Redesigning a minibinder against a bacterial 6-phosphogluconate phosphatase

The target is a bacterial 6-phosphogluconate phosphatase, an enzyme that removes phosphate from a sugar acid. Its binding site is mostly helical, with adjoining loops, and mixes charged and nonpolar side chains.

Target sequence: MILPTETTQSDPIRPTAPTAPTAPVAPVELVIFDCDGVLVDSERIAARVNVALGAELGWPLTEEEVVRRFIGRSSASIRELVAARIGAERARVWDERFVTLHAEAVDAGLTPVDGLPEALDAITLPTCVASSGSHEKMRHTLGRTGLYERFEGRIHSATEVSRGKPAPDLFLYAARRMGVDPAACVVVEDSRPGVEAARAAGMRSFGYAGGLTPAATLSGPGTVVFTDMRDLPSLIAAAGTAAGTSRA

The starting binder has 65 residues and three helices: MSEEALRELLAILERRLQRLQRRQKRSDSKDDKRYIESTREWISRVRQALKNGPSDNIADYYWSI

In silico complex, binder last:
């Protein structure tokens, strides 16, 4: 695609510095939110439970170490890591105790991500959710935090698509369900697979690094990294007016 | 999961449900209705697991939260 050049009339035949083609910039028409770590602060709850269990069962881990070793892994993979470190019997105890401790911790203290409700109140564009979690999980976490009603009818789960993040399938599905071109979508994510999925879907993204994910893991083409959820409405507004950027 | 761990989880979920139902009597919150619904679904699954063995992966659900 060849973008129009803004020709100065100082050189009528000059090719001298032709504007390189860039991808078209669409206005933003839809904001797609990840759930865990973006809407609800669920990963901090899980991390604290794992820190407590490590101390009790003989693998003392800091919160930083839990994040580094466990975040982004399946439950089966985590059970294997624990078993490799402290043995199968203690890993079985860890797994069972995690269930009850986590259930209590979510009920007692799961909150929205800091600043997220304020950001949502200030965003005037359509919004939806696209999560690797099941609809059942999101009824639990969004219901506990008072966010479910805001998104009812506009919640999408990886259980509804063939491939989860980092494949683009989920975000493309959400855009299709919402009737919006991918180029007009922005994704709010806090994970490497999530920002990679946005790029694969042809969508710009905002990488939230105010939680447990290091900023460096989110960086890349088409991703603006930010640390305060309260800045999100301004960032979205600025993206809607920015001159063209290629996502390549 | 062991029977002892399942009974502990059931007690946690039943206390949660009772608290939420009391709160629901004072307000008509769709978010509370969804949390009640999720809580009831899990009570049913845990009771089924105590009776017949797990029909769902209870532990994997809670690790995924």
């Amino acid at each position: 695609m060849i973008l129009p050049t803004e020709t100065t009339q100082s050189d009528p035949i000059r090719p001298t510095a032709p504007t390189a083609p860039t991808a078209p910039v669409a206005p933003v028409e839809l904001v797609i939110f990840d759930c865990d770590g973006v809407l609800v602060d669920s990963e901090r709850i899980a991390a604290r439970v794992n820190v407590a269990l490590g101390a009790e069962l003989g693998w003392p881990l800091t919160e930083e170490e839990v994040v580094r070793r466990f975040i982004g892994r399946s439950s089966a993979s985590i059970r294997e890591l624990v078993a490799a470190r402290i043995g199968a019997e203690r890993a079985r105890v860890w797994d069972e105790r995690f269930v009850t401790l986590h259930a209590e911790a979510v009920d007692a203290g799961l909150t929205p991500v800091d600043g997220l409700p304020e950001a949502l109140d200030a965003i005037t564009l359509p919004t939806c959710v696209a999560s690797s979690g099941s609809h059942e999980k999101m009824r639990h976490t969004l219901g506990r935090t008072g966010l479910y009603e805001r998104f009812e009818g506009r919640i999408h789960s990886a259980t509804e698509v063939s491939r989860g993040k980092p494949a683009p399938d989920l975000f493309l599905y959400a855009a299709r369900r919402m009737g919006v071109d991918p180029a007009a979508c922005v994704v709010v994510e806090d994970s490497r697979p999530g920002v990679e999925a946005a790029r694969a879907a042809g969508m710009r993204s905002f990488g939230y690094a105010g939680g447990l994910t290091p900023a460096a893991t989110l960086s890349g083409p088409g991703t603006v990294v930010f640390t305060d959820m309260r800045d999100l409405p301004s960032l979205i507004a600025a993206a809607g007016t920015a001159a063209g950027t290629s996502r390549a | 999961m062991s029977e002892e761990a399942l009974r502990e989880l059931l007690a946690i979920l039943e206390r949660r449900l009772q608290r939420l139902q009391r709160r629901q009597k004072r307000s008509d919150s769709k978010d509370d209705k969804r949390y009640i619904e999720s809580t009831r679904e899990w009570i049913s699954r845990v009771r089924q697991a105590l009776k017949n063995g797990p029909s769902d992966n209870i532990a994997d659900y809670y690790w995924s939260i």

All structures and binding changes here are computed from models of the interface, and none is measured. Each mutant is built from, and compared with, the best design so far, called the working design.

The first mutant, S38G, outperforms the starting design in silico. In the binder's second helix, serine hydrogen-bonds to target H140, whereas glycine only grazes E136, R139 and H140. Binder W42 now rests against H140 but loses its hydrogen bond to E136, and two salt bridges disappear. Removing the side chain may let the helix settle differently, though the contacts do not clearly explain the gain. S38G enters the working design.

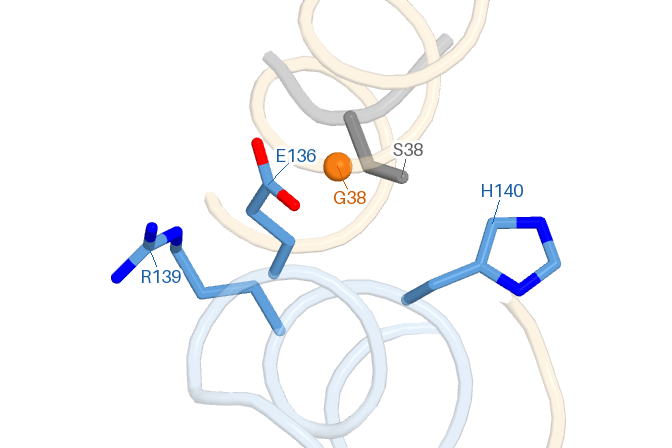
S38G beside target E136, R139 and H140, with the old side chain gray, the new one orange and target residues blue. The close-ups each come from a single predicted structure, whose polar contacts are dashed; the discussion ignores those that don't recur across predictions.

The combination R34F, Y62H and I65F ranks far worse, and the model cannot place it reliably. R34F removes a salt bridge to target E152, while the other mutations change residues near the binder's C terminus that scarcely reach the target. No single mutation can be blamed.

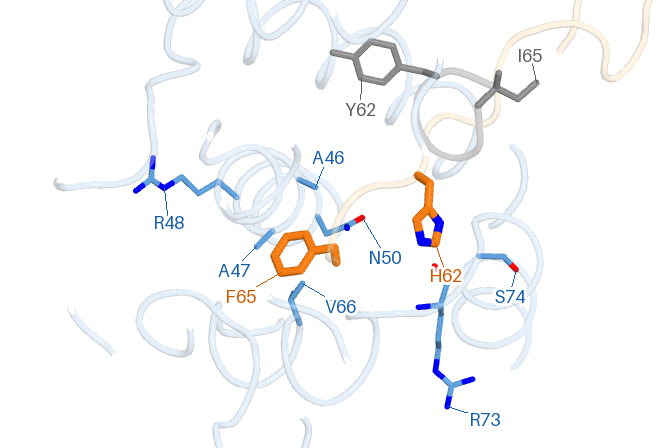
I65F and Y62H overlaid on the earlier pose, with target A46, A47, V66 and R73.

Y35A with Y62H and W63Y is strongly disfavored by the calculation, and its position is uncertain. Binder Y35 had hydrogen-bonded to target D107 and lain against H140, G143 and R144, while binder W63 touched H102. All three aromatic side chains shrink, which may cost too much contact at once.

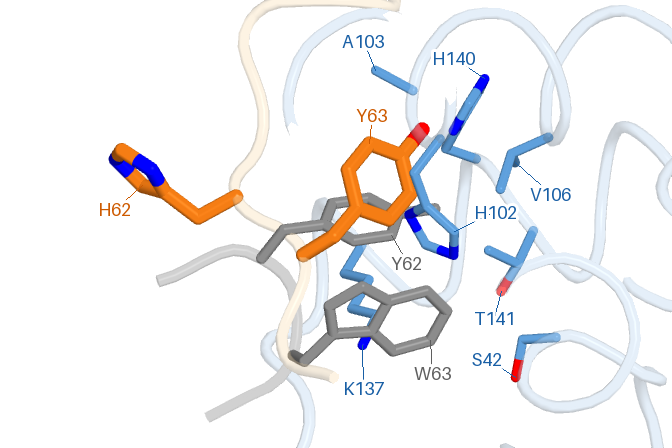
W63Y and Y62H near target H102, V106 and H140.

The mutant carrying A5R, R16K and R34Q underperforms badly in silico, with no dependable binding geometry. In the first helix, R16 had formed a salt bridge with target D107 and hydrogen bonds to H140 and the A103 backbone. Lysine keeps the charge but offers less scope for such a network. The added bulk beside target E96 and the lost bridge to E152 could also matter.

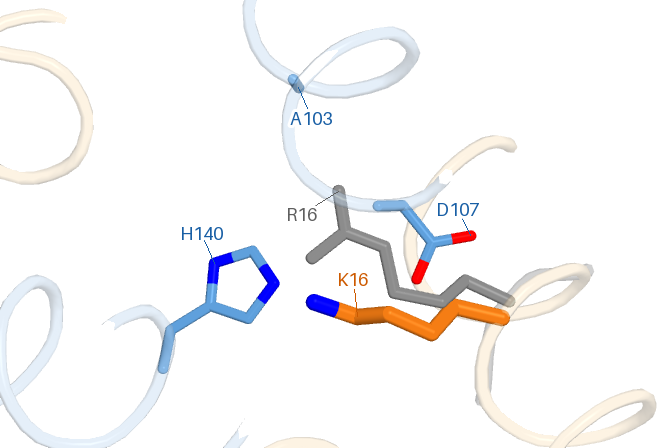
R16K with target A103, D107 and H140.

A59E ranks about level with the working design. The alanine in the third helix only brushes target S75 and V99, while glutamate hydrogen-bonds to the side chain and backbone of S75. Binder D60 loses its own bond to S75, so one polar partner may simply replace another. The mutation is not kept.

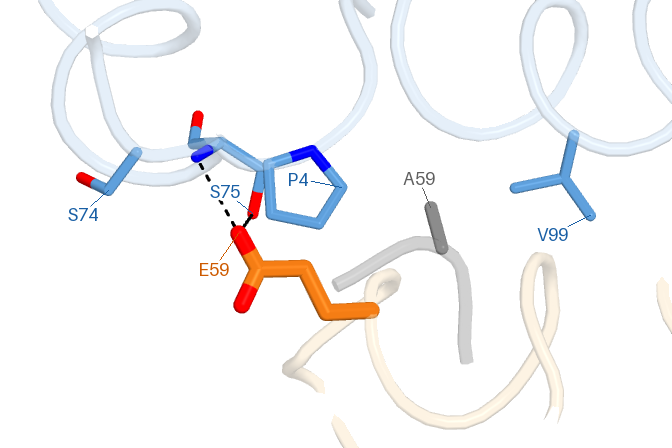
A59E near target S74, S75 and V99.

Together, Y35A, W42L and N57D rank much worse. The binder shifts, and its A35 touches target R139 in place of the tyrosine's partners. L42 loses the tryptophan's contacts with target A103 and H140, and D57 finds no steady partner where asparagine had skimmed S75. Removing two large rings plausibly leaves the second helix poorly seated.

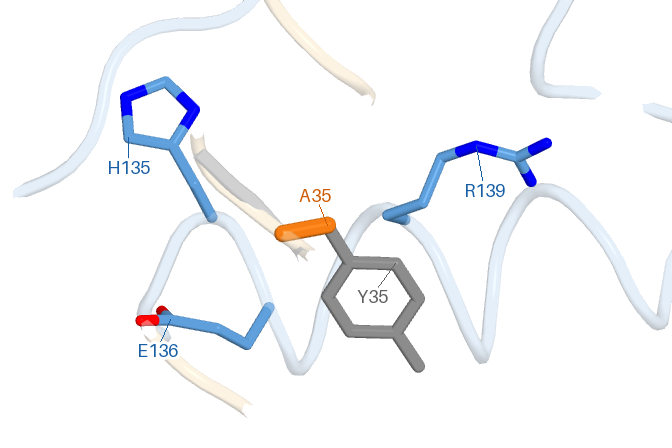
Y35A near target H135, E136 and R139, with the old binder overlaid on the new pose.

The calculation heavily disfavors D32N, Y35D and A59Y in combination, and finds no trustworthy placement. Binder D32 had no steady target contact and A59 very little. Y35D puts a negative charge where tyrosine bonded to target D107, so repulsion is a possible, though unisolated, cause.

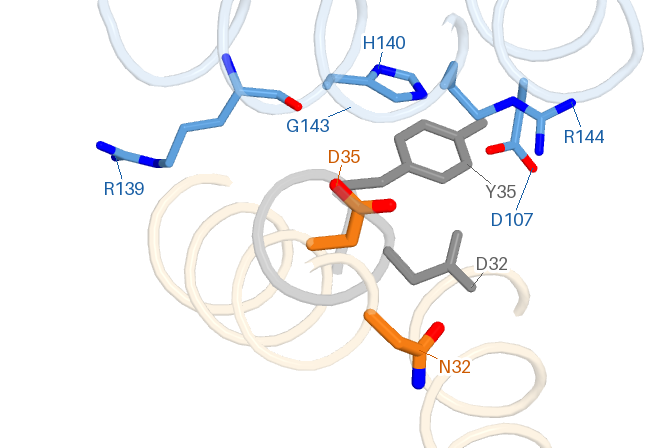
Y35D and D32N with target D107, H140, G143 and R144.

K30R leaves the ranking essentially unchanged. Early in the second helix, arginine keeps the lysine's contact with target E149 and adds a salt bridge to E152. Positive charge suits this acidic patch, but the extra bridge brings no clear predicted benefit, and the working design retains lysine.

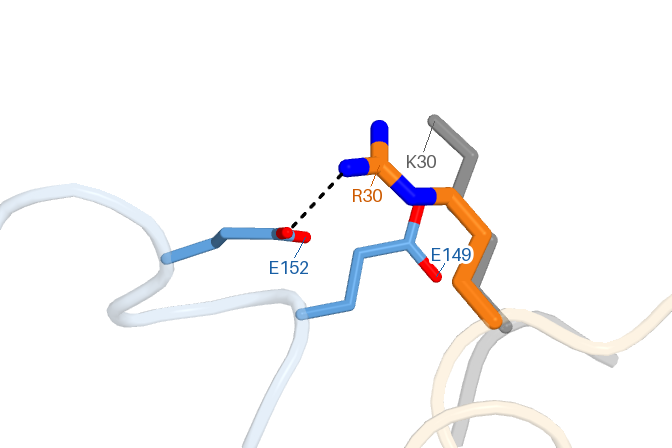
K30R beside target E149 and E152.

With R19A, E37A and Y61R, the mutant falls far below the working design in silico and has no well-defined pose. The alanines remove salt bridges to target D107 and R139, and Y61R replaces a ring that touched and hydrogen-bonded to target E136. Each helix gives up an existing interaction, so the losses may add up.

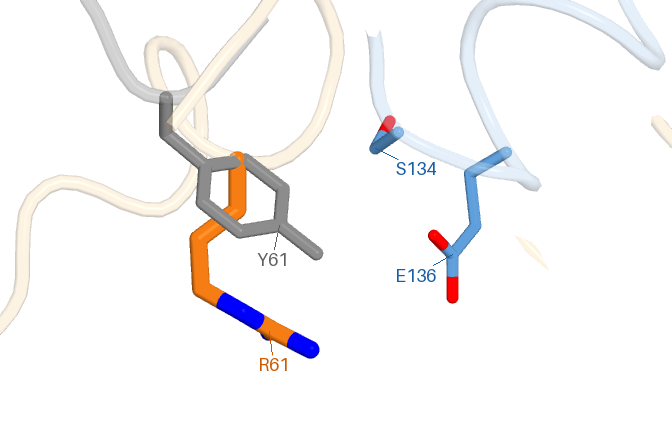
Y61R near target S134 and E136.

R16M, Y35P and R45Y together rank far worse, leaving the binder's placement unresolved. Neither methionine nor tyrosine can reproduce the arginines' salt bridges to target D107 and E136. Proline, which lacks a backbone NH, may also distort the second helix.

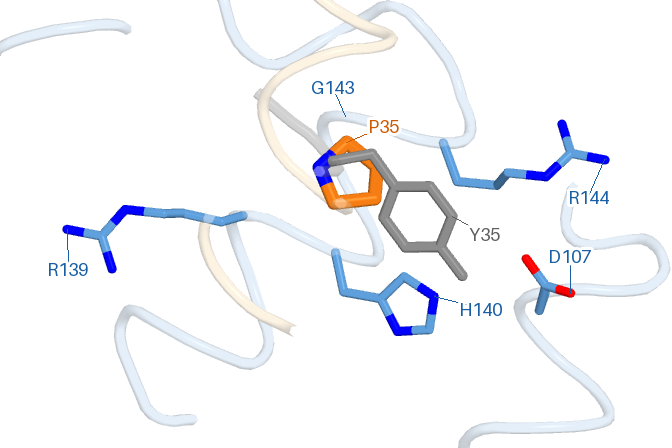
Y35P with target D107, H140, G143 and R144.

The single mutation D31Q is sharply disfavored by the calculation. In the second helix, aspartate hydrogen-bonds to the backbone of target L147, Y148 and E149, while glutamine retains only a contact with G146. Binder R34 and E37 also lose contact with target R139. The short carboxylate appears to fit this backbone so well that it outweighs the like charge of nearby E149.

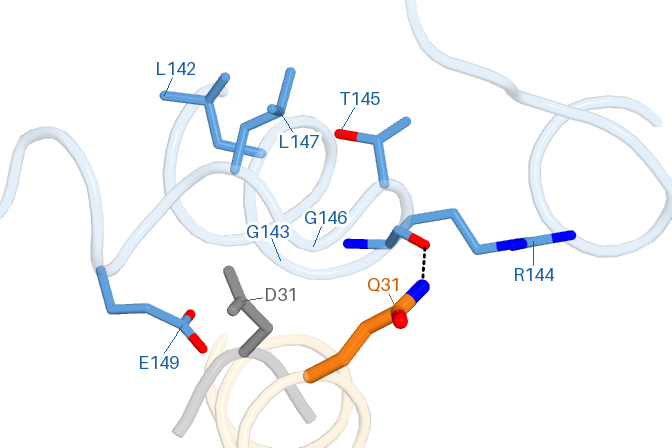
D31Q beside target G143, G146, L147 and E149.

A5I underperforms by a wide margin in silico. Alanine in the first helix sits against target E96, and with isoleucine the model finds no reliable arrangement. A larger, branched side chain may not fit here, although there are no dependable new contacts to confirm this.

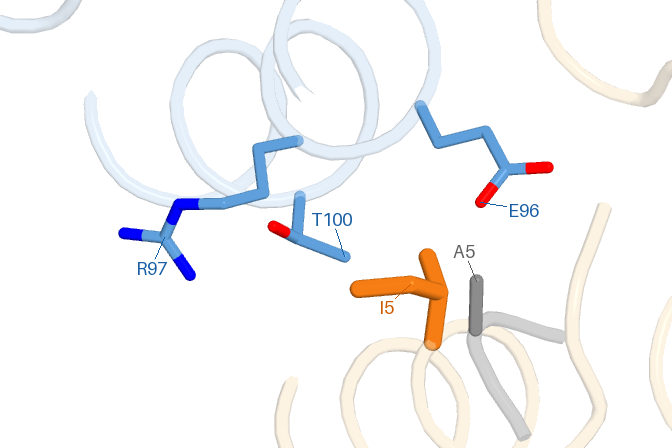
A5I near target E96, R97 and T100.

The mutant combining L9E, K30R and I65Q ranks much worse, and its pose is in doubt. K30R was neutral alone, and binder I65 had only slight contact with target S132 and K137. Suspicion therefore falls on L9E, which puts a charge where leucine nestled against target V99 and T100.

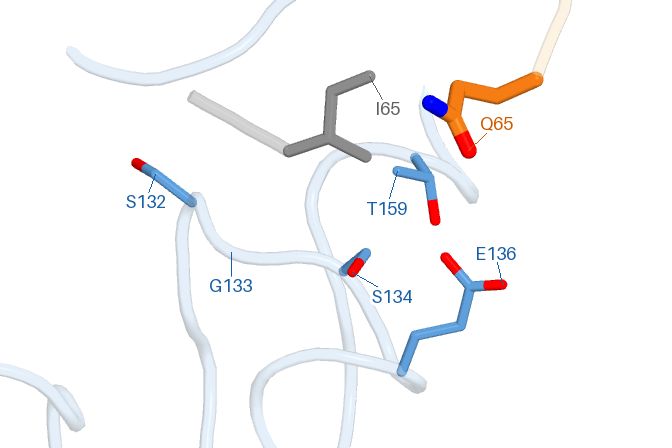
I65Q overlaid on the earlier pose, with target S132, G133, S134 and E136.

R34Y, W63Y and I65F jointly outperform the working design in silico. Binder Y34 stays against target Y148 and trades the arginine's salt bridge with E152 for a hydrogen bond. Y63 reaches target V106 and H140 as well as H102. Most strikingly, the terminal F65 settles among target E43, A46, A47, V66, F70 and I71, a largely nonpolar patch suited to a phenyl ring. That burial may help, but the credit belongs to the set, especially as W63Y and I65F each appeared in a disfavored mutant. All three are carried forward.

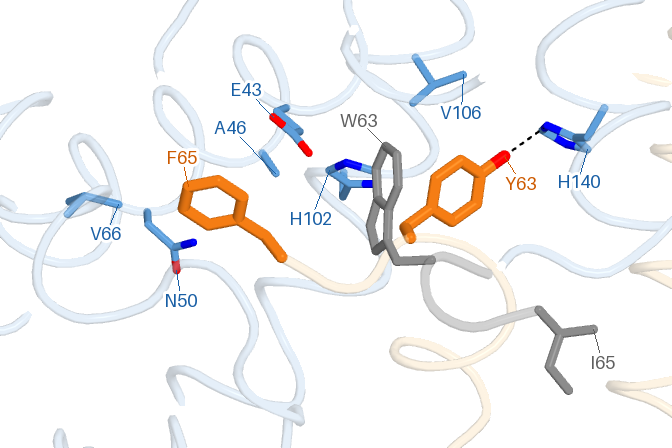
I65F and W63Y with target E43, A46, V66, H102 and V106, the old binder overlaid on the new pose.

Adding K30R, Y34F and Y35A gives a mutant that ranks better. Binder R30 forms salt bridges with target E149 and E152, where lysine now had no steady contact. F34 remains against target Y148 and E152 without the hydroxyl's hydrogen bond. A35 gives up the bond to target D107 but keeps contact with H140, G143 and R144, and its backbone bonds to that of R139, suggesting a closer approach. Y35A was in two disfavored mutants and K30R was neutral alone, so context seems to matter. All three join the working design.

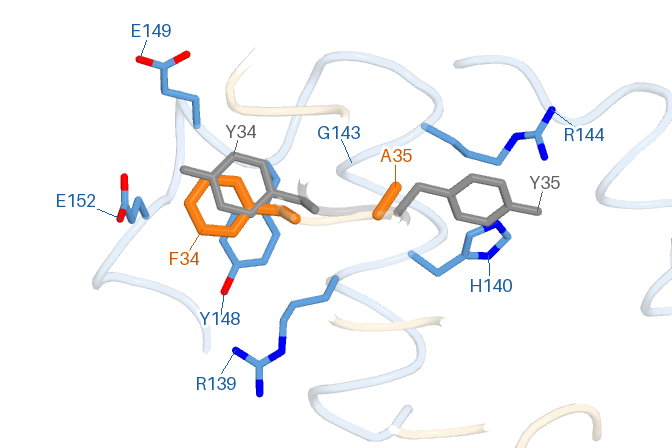
Y35A and Y34F with target R139, H140, R144, Y148 and E152.

This last design is the best overall. It carries K30R, R34F, Y35A, S38G, W63Y and I65F, ranks far better than the start and has a confidently predicted interface.

Final sequence: MSEEALRELLAILERRLQRLQRRQKRSDSRDDKFAIEGTREWISRVRQALKNGPSDNIADYYYSF

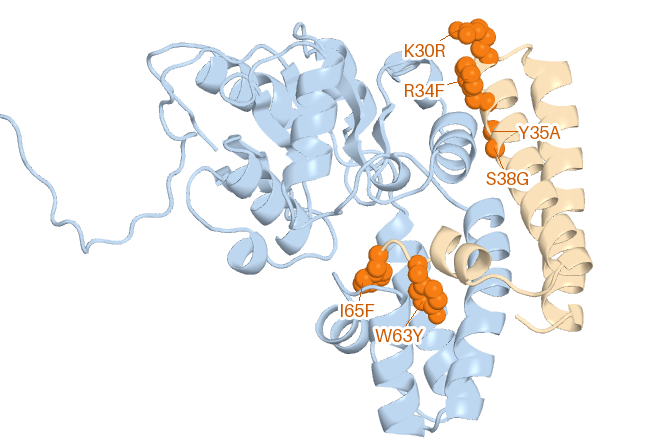
The final complex, with the target pale blue, the binder pale orange and side chains that differ from the start as orange spheres.

Against this target, the predictions favor a first helix with a small residue at 5 beside target E96, a nonpolar one at 9 against V99, and arginine at 16 pairing with D107. In the second helix, they favor aspartate at 31 for the target backbone around Y148, glycine at 38 near H140, and the retained W42, E41 and R45 facing target A103, R139 and E136. Arginine at 30 by target E149 and E152, a ring at 34 against Y148, and alanine at 35 are supported only in combination. So are tyrosine at 63, which ends up beside target S75, D95 and F98, and phenylalanine at 65 against A46, A47, F70 and I71. The clearest changes to avoid are isoleucine at 5 and glutamine at 31. More tentatively, the predictions disfavor charge at 9, aspartate or proline at 35, and removing several salt bridges at once.